# Fitting a minibinder to the thioesterase YbgC

YbgC is a bacterial acyl-CoA thioester hydrolase. The site considered here is an exposed β-strand edge, with free backbone groups available for hydrogen bonding, and a helix beside it.

The target sequence: MNAKRATACDTERGAYRFFTPVTLRYGDTDRQGHVNNAVYCTLYESGRVDFLFTGEGESLAGGDTAFVIAAISLDYLQELNFPGTVEVASKIFSLGKSSFEVGQAIFIGETCFSSARSVIVVIDEQSKKPSPMQPQFRKHLESL

The starting minibinder, 63 residues long: ENVYDLISELLPRIVKFLDRRYGGGASLFIEFIPVSERIVQVIIEVDGEERYEFYAEAPDDNQ

Predicted complex (target, then binder):
């Protein structure tokens, strides 16, 4: 009930240490020149994949593993305008057994345009059911 | 297609719908609860005040 009083994740650049640059495209804008809010999900996804799979993360996750969003909180704080490059900041917000939360924000310089928090469930591709993450992948996430 | 593929397809569509209705500046919470192999319950809260609930069904594999 209180989403208006707190953002989904930190909005200060200094709260993050992993940043993914993403260049905005003209096709991502609406007729008014603003980046469509649905595109923010794509920006966050790009940053999340880069973040989770940095280093050996992709190989440690395992080939039969998928990641699915079970919940997401999103705050649209300021309008993004083309052209430009944004930075998608990412960090681990919490770790569970078969799920984890990724906290993210979108910056240009020190200005925060959006924040998000996603609950990610680890899915075994063969069974199509939640499964515990591989221990080495969990340690990878802990190091992020 | 299963419910997890459906979730991936639904999220950007839900955000686009909410953007059109509420505009920028909204705070969104969206939750997906699988209730079967092909059906997901979707729960949406906007600004912690308005709430939407509905069920969505994944299409058959030959569709």
């Amino acid at each position: 009930m209180n989403a208006k009083r707190a953002t989904a994740c930190d909005t200060e650049r200094g709260a993050y240490r992993f940043f993914t640059p993403v260049t905005l495209r003209y096709g991502d804008t609406d007729r008014q020149g603003h980046v469509n809010n649905a595109v923010y999900c794509t920006l966050y996804e790009s940053g999340r994949v880069d973040f989770l799979f940095t280093g050996e993360g992709e190989s440690l996750a395992g080939g039969d593993t998928a990641f699915v969003i079970a919940a997401i909180s999103l705050d649209y704080l300021q309008e993004l305008n083309f052209p430009g490059t944004v930075e998608v900041a990412s960090k681990i917000f919490s770790l569970g057994k078969s799920s984890f939360e990724v906290g993210q924000a979108i910056f240009i310089g020190e200005t925060c345009f959006s924040s998000a928090r996603s609950v990610i469930v680890v899915i075994d591709e063969q069974s199509k059911k939640p499964s515990p993450m591989q221990p080495q992948f969990r340690k990878h996430l802990e190091s992020l | 297609e299963n419910v997890y593929d459906l979730i991936s397809e639904l999220l950007p569509r839900i955000v686009k719908f909410l953007d059109r209705r509420y505009g920028g500046g909204a705070s969104l919470f969206i939750e997906f609860i699988p209730v079967s192999e092909r059906i997901v319950q979707v729960i949406i809260e906007v600004d912690g005040e308005e709430r939407y609930e509905f069920y969505a069904e994944a299409p058959d594999d030959n569709q």

All structures and binding outcomes here are computational predictions, not measurements.

The binder's first strand, residues 25 to 32, pairs with the target strand between Ala70 and Tyr76. Its first helix lies alongside, reaching from target Val68 to Asn37. Each design mutates the working design, meaning the best so far, and only improvements are carried forward.

## The paired strand and its flanking helix

With p.Glu31Trp, predicted affinity falls. This strand position rests against target Ala71 as either glutamate or tryptophan, so the large ring adds bulk without finding another partner.

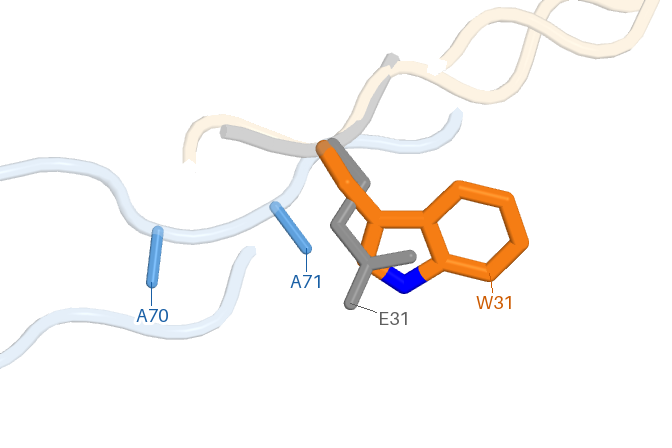
Binder p.Glu31Trp beside target Ala70 and Ala71, with the old side chain gray, the new one orange and target residues blue. Dashes in these pictures mark polar contacts in a single prediction; the text goes by what most predictions agree on, which may be fewer bonds.

The pair p.Tyr4Lys + p.Leu28Tyr leaves predicted affinity about the same and is not kept. On the binder's helix, Lys4 retains target Val68 but loses Ile123. On its strand, Tyr28 keeps the backbone bond to target Leu74 but packs only against Tyr76, which binder Val15 now also touches. Gains and losses may cancel.

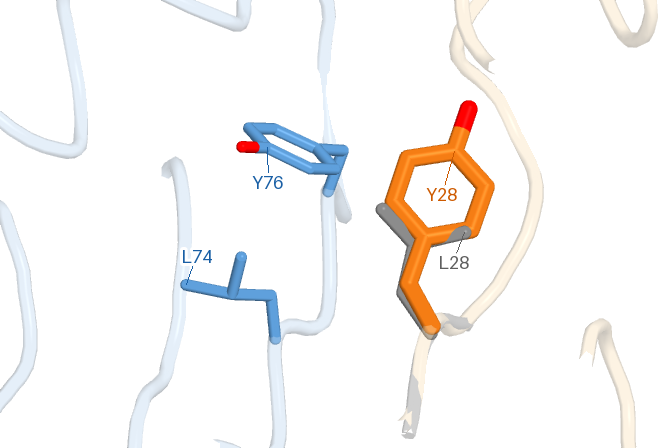
Binder p.Leu28Tyr with target Leu74 and Tyr76.

The strand mutation p.Phe29Val is predicted to be harmful. Phenylalanine lies against target Ala71, whereas valine only grazes Ile72 and Ser73. Valine generally suits strands, but here it seems too short to replace the ring.

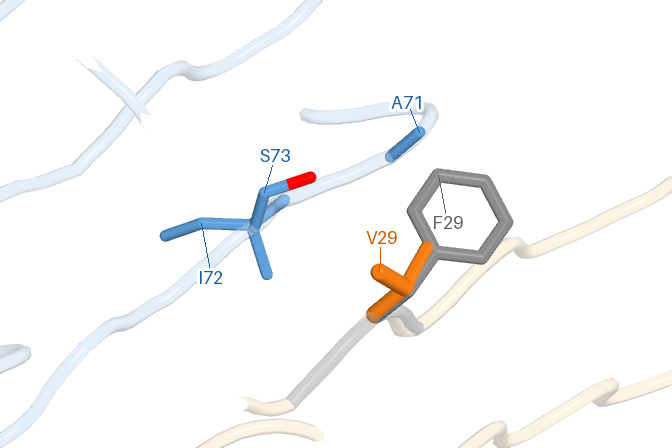
Binder p.Phe29Val with target Ala71, Ile72 and Ser73.

For p.Leu11Ala + p.Ser27Asn + p.Ile30Val, the predicted effect is negative. Binder Ala11 loses leucine's contacts with target Cys41 and Ile72, and binder Val30 keeps only its backbone bond to Ile72. Asparagine, like serine, hydrogen-bonds to target Asp75. Thinner hydrophobic packing may outweigh new contacts elsewhere with target Tyr76, Lys128 and Pro130.

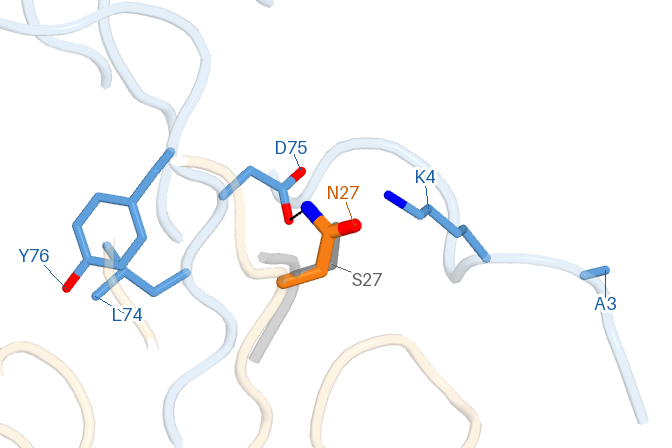
Binder p.Ser27Asn with nearby target residues, including Leu74, Asp75 and Tyr76.

Three helix mutations, p.Tyr4Glu + p.Leu11Met + p.Asp19Tyr, together lower predicted affinity. Methionine preserves leucine's contacts and adds target Ile69, but binder Glu4 loses target Ile123, and binder Tyr19 touches target Asn37 without aspartate's hydrogen bond. Either loss could contribute.

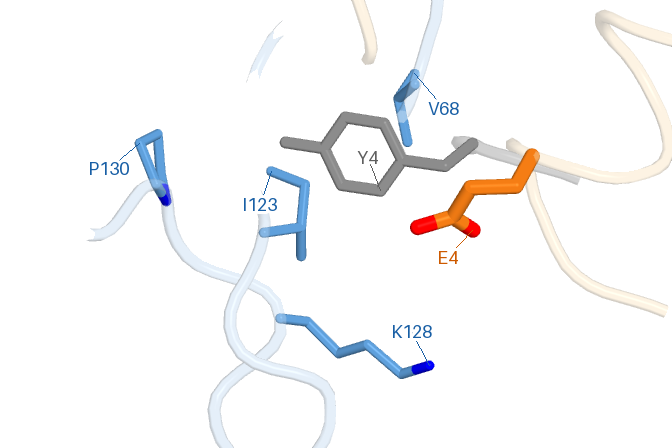
Binder p.Tyr4Glu with target Val68, Ile123, Lys128 and Pro130.

On its own, p.Tyr4Leu has a negative predicted effect. Tyrosine spans target Val68 and Ile123, while leucine reaches only Val68. Being hydrophobic is apparently not enough, and the ring's reach across this patch probably matters.

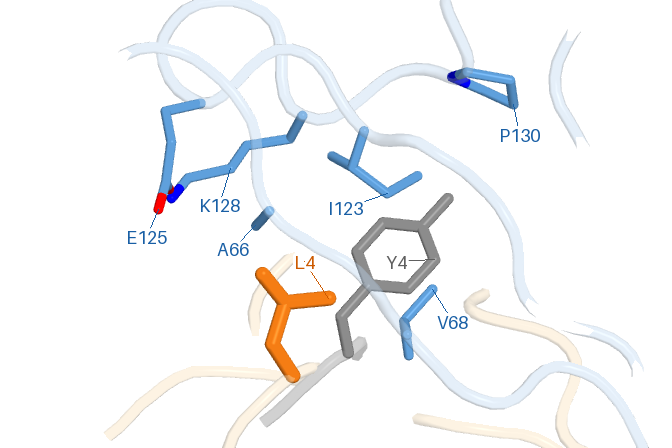
Binder p.Tyr4Leu with the target patch around Val68, Ile123 and Pro130.

Predicted affinity falls sharply with p.Ile30Tyr. Isoleucine both packs against target Ile72 and bonds to its backbone, whereas the mutant cannot be placed reliably on the target. A tyrosine ring may be too large for the space where the strands meet.

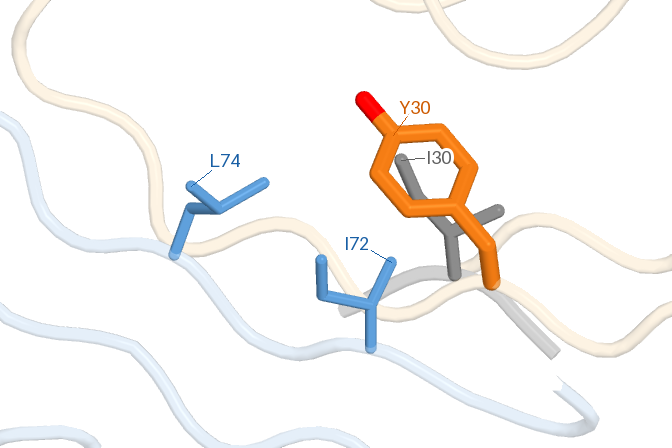
Binder p.Ile30Tyr with target Ile72 and Leu74.

The combination p.Asn2Leu + p.Tyr4His + p.Phe32Met is predicted to be very harmful. Binder loop position 2 loses its faint contact with target Lys128, and binder His4 keeps target Val68 but not Ile123. Methionine preserves phenylalanine's backbone bond to target Ala70. These modest changes do not fully explain so large a drop.

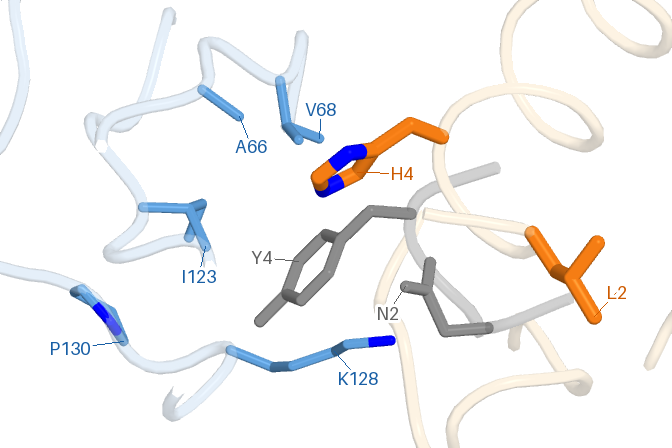
Binder p.Asn2Leu + p.Tyr4His near target Val68, Ile123, Lys128 and Pro130.

With p.Ser27Ala + p.Ile30Gln, predicted affinity is much lower. No trustworthy complex emerges, leaving only the old contacts to reason from. Alanine lacks the hydroxyl that bonds to target Asp75, and glutamine would put a polar amide against hydrophobic target Ile72. The starting sequence remains the working design.

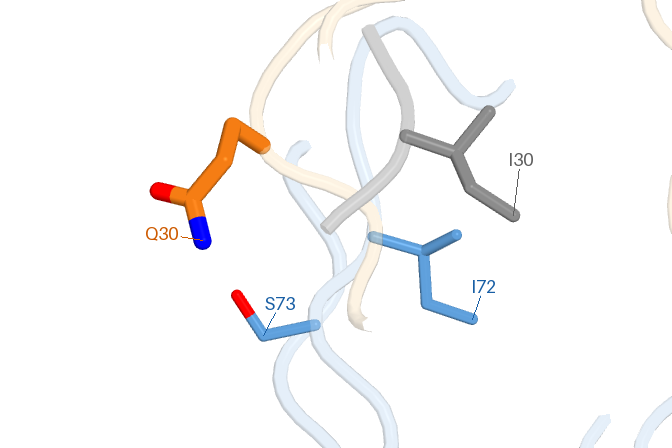
Binder p.Ile30Gln, laid onto the working design's pose, with target Ile72 and Ser73.

## Around target Asn37 and Tyr76

With p.Asp19Ala + p.Ile30Val, predicted affinity rises sharply, and this becomes the working design. On the binder's helix, Ala19 gives up the hydrogen bond to target Asn37 but nestles against Asn37, Ala38 and Tyr76. Binder Val30 keeps its backbone bond to target Ile72 while losing the packing there.

Elsewhere, binder Asn2 gains a hydrogen bond to the backbone of target Lys128 and binder Tyr4 reaches target Pro130, although binder Leu11, Val15 and Phe29 shed some packing. A small, uncharged residue at 19 may let the helix settle better, but the two mutations' effects cannot be separated.

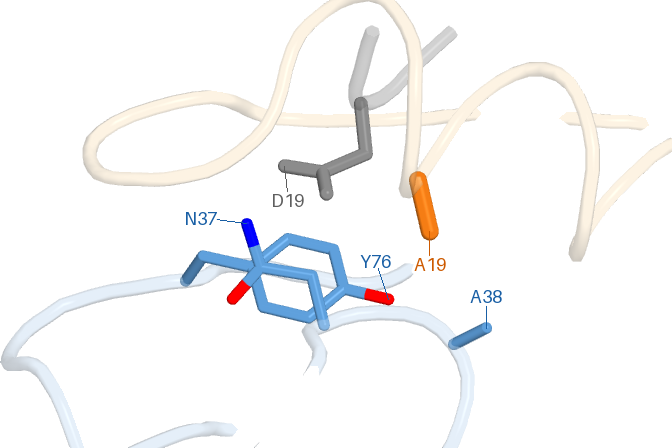
Binder p.Asp19Ala with target Asn37, Ala38 and Tyr76.

The predicted effect of p.Ala19Asp + p.Glu31Gln is strongly negative. Aspartate regains its hydrogen bond to target Asn37 but loses Ala38 and Tyr76, and binder Asn2 loses its bond to target Lys128. Binder Gln31 still touches target Ala71, so suspicion falls on position 19. One hydrogen bond may not repay the cost of stripping water from a charged group.

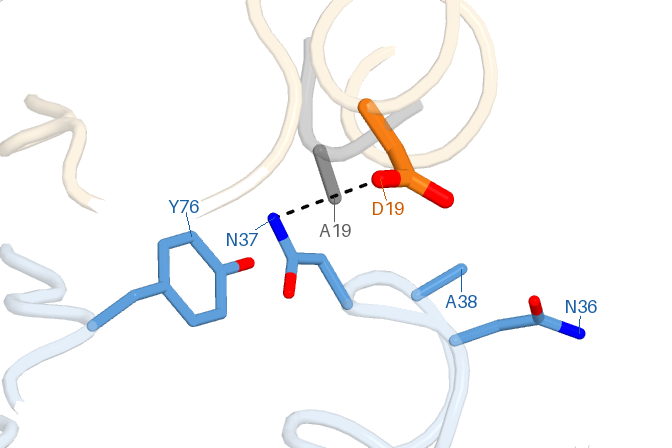
Binder p.Ala19Asp with target Asn36, Asn37, Ala38 and Tyr76.

The loop mutation p.Gly24Met is predicted to be helpful and joins the working design. Glycine only brushes target Asn37 and Tyr76, whereas methionine lies along Tyr76, Leu77, Gln78 and Glu79. Its long, flexible side chain probably helps by covering surface that glycine leaves open.

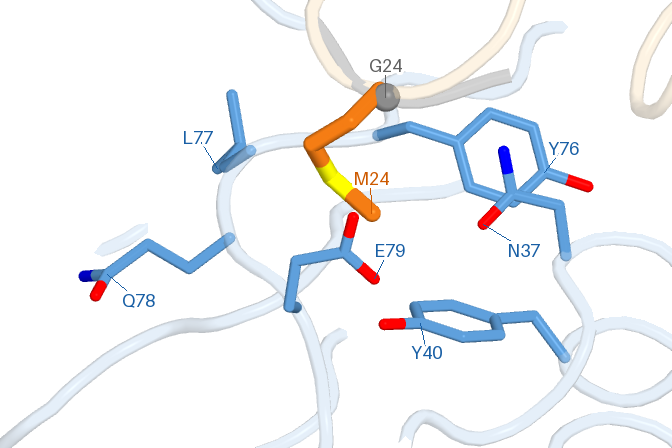
Binder p.Gly24Met with nearby target residues, including Tyr76, Leu77, Gln78 and Glu79.

## Along the strand edge and the target helix

The pair p.Phe29Tyr + p.Glu49Leu is predicted to be harmless but brings no clear gain, so it is not kept. In this setting, either ring at binder position 29 rests on target Ser73. Position 49, on the binder's third strand, makes no lasting target contact before or after.

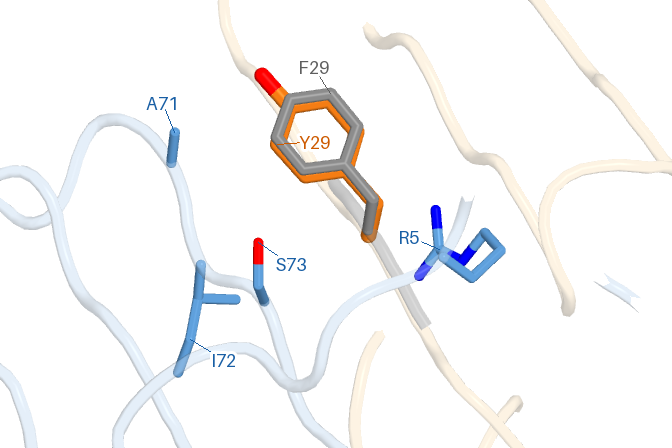
Binder p.Phe29Tyr with target Arg5, Ala71, Ile72 and Ser73.

With p.Ala26Val, predicted affinity is essentially unchanged, and the working design stays as it is. Valine keeps the backbone bond to target Tyr76 and adds packing against it, but binder Leu28 loses its own contact with that residue. One contact seems simply to replace another.

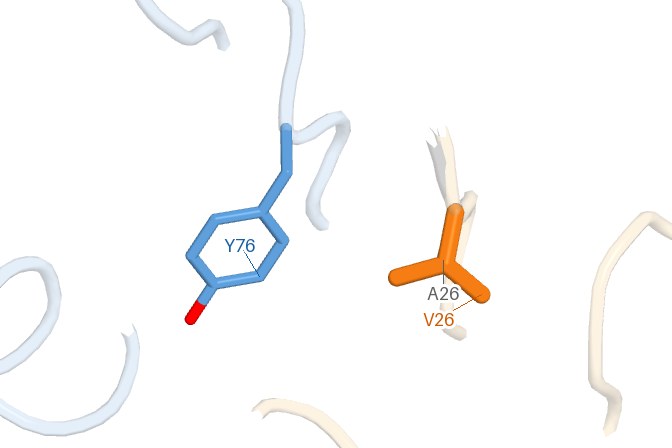
Binder p.Ala26Val with target Tyr76.

Predicted affinity is far lower for p.Asp5Leu + p.Ala19Arg + p.Glu45Arg, and the binder's placement becomes uncertain. Beforehand, binder Asp5 and Glu45 only skim target Lys128 and Arg5, respectively, while binder Ala19 sits against target Asn37 and Tyr76. Arginine could crowd that spot, and the arginine at 45 could repel target Arg5.

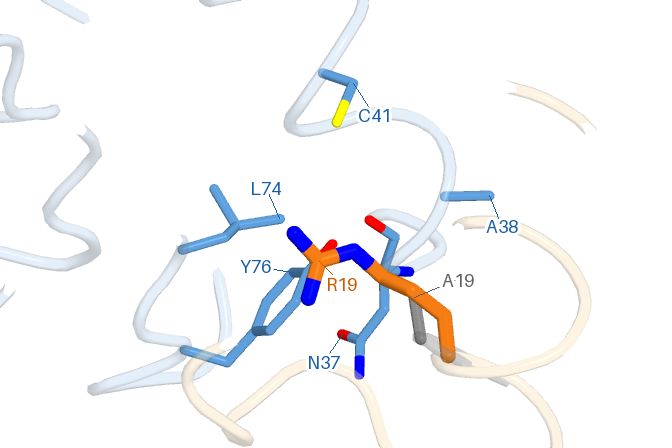
Binder p.Ala19Arg, laid onto the working design's pose, near target Asn37, Ala38 and Tyr76.

Together, p.Leu28Asp + p.Val30Ile are predicted to be very harmful, with no dependable bound arrangement. Binder Leu28 normally bonds to the backbone of target Leu74 and leans on Tyr76, a nonpolar setting likely to suit aspartate poorly. Isoleucine at 30, opposite target Ile72, fits in the starting design, so aspartate is the likelier cause.

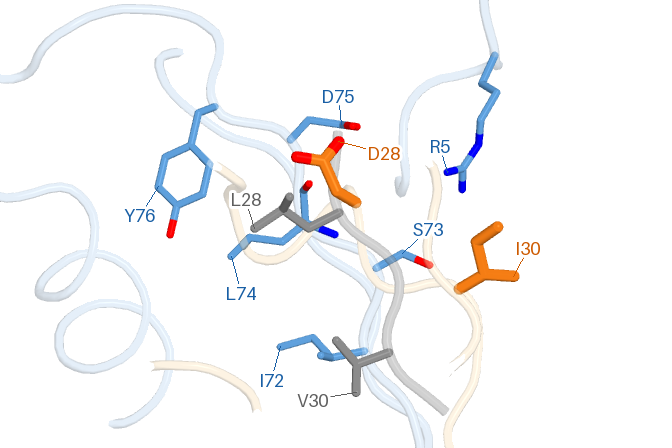
Binder p.Leu28Asp + p.Val30Ile, laid onto the working design's pose, with target Arg5 and Ile72 through Tyr76.

For p.Val15Ile + p.Ala26Val + p.Glu45Tyr, predicted affinity is higher, and all three are kept. The longer binder Ile15 holds target Cys41 and adds Ala38. Binder Val26 adds packing against target Tyr76, while Tyr45, on the binder's second strand, loses glutamate's slight contact with target Arg5.

Nearby, binder Phe29 gains target Ala71 and Ile72, binder Glu31 leaves Ala71, and binder Ala19 trades target Tyr76 for Ala38. Since p.Ala26Val alone is predicted to be neutral, fuller packing at 15 is a plausible explanation, though no design isolates it.

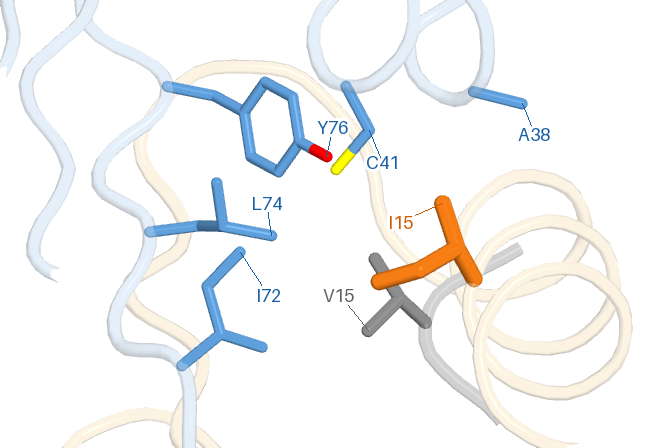
Binder p.Val15Ile with target Ala38, Cys41, Ile72, Leu74 and Tyr76.

## The whole interface

The best design overall carries p.Val15Ile + p.Asp19Ala + p.Gly24Met + p.Ala26Val + p.Ile30Val + p.Glu45Tyr, and its predicted affinity is much higher than the starting design's.

Its sequence: ENVYDLISELLPRIIKFLARRYGMGVSLFVEFIPVSERIVQVIIYVDGEERYEFYAEAPDDNQ

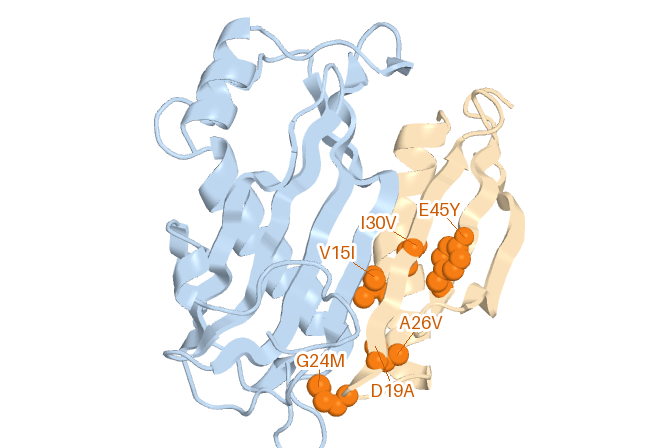
The final complex, with the target pale blue, the binder pale orange and side chains that differ from the start as orange spheres.

The predictions favor a binder strand whose backbone pairs with target Tyr76, Leu74, Ile72 and Ala70 through positions 25, 26, 28, 30 and 32. Along it, they favor leucine at 28 (tyrosine may also serve), an aromatic ring at 29, and valine or isoleucine at 30. Binder Ser27 adds hydrogen bonds to target Arg5 and Asp75, and methionine at 24 extends the interface toward target Glu79.

On the binder's helix, the favored pattern is tyrosine at 4 across target Val68, Ile123 and Pro130, aliphatic side chains at 7, 11 and 15, and alanine at 19 beside target Asn37. The predictions argue against trading the rings at 4 and 29 for smaller aliphatic groups, and against tyrosine at 30 or tryptophan at 31. Less certainly, because these mutations come in combinations, they also disfavor charge or bulk at 19, aspartate at 28 and glutamine at 30.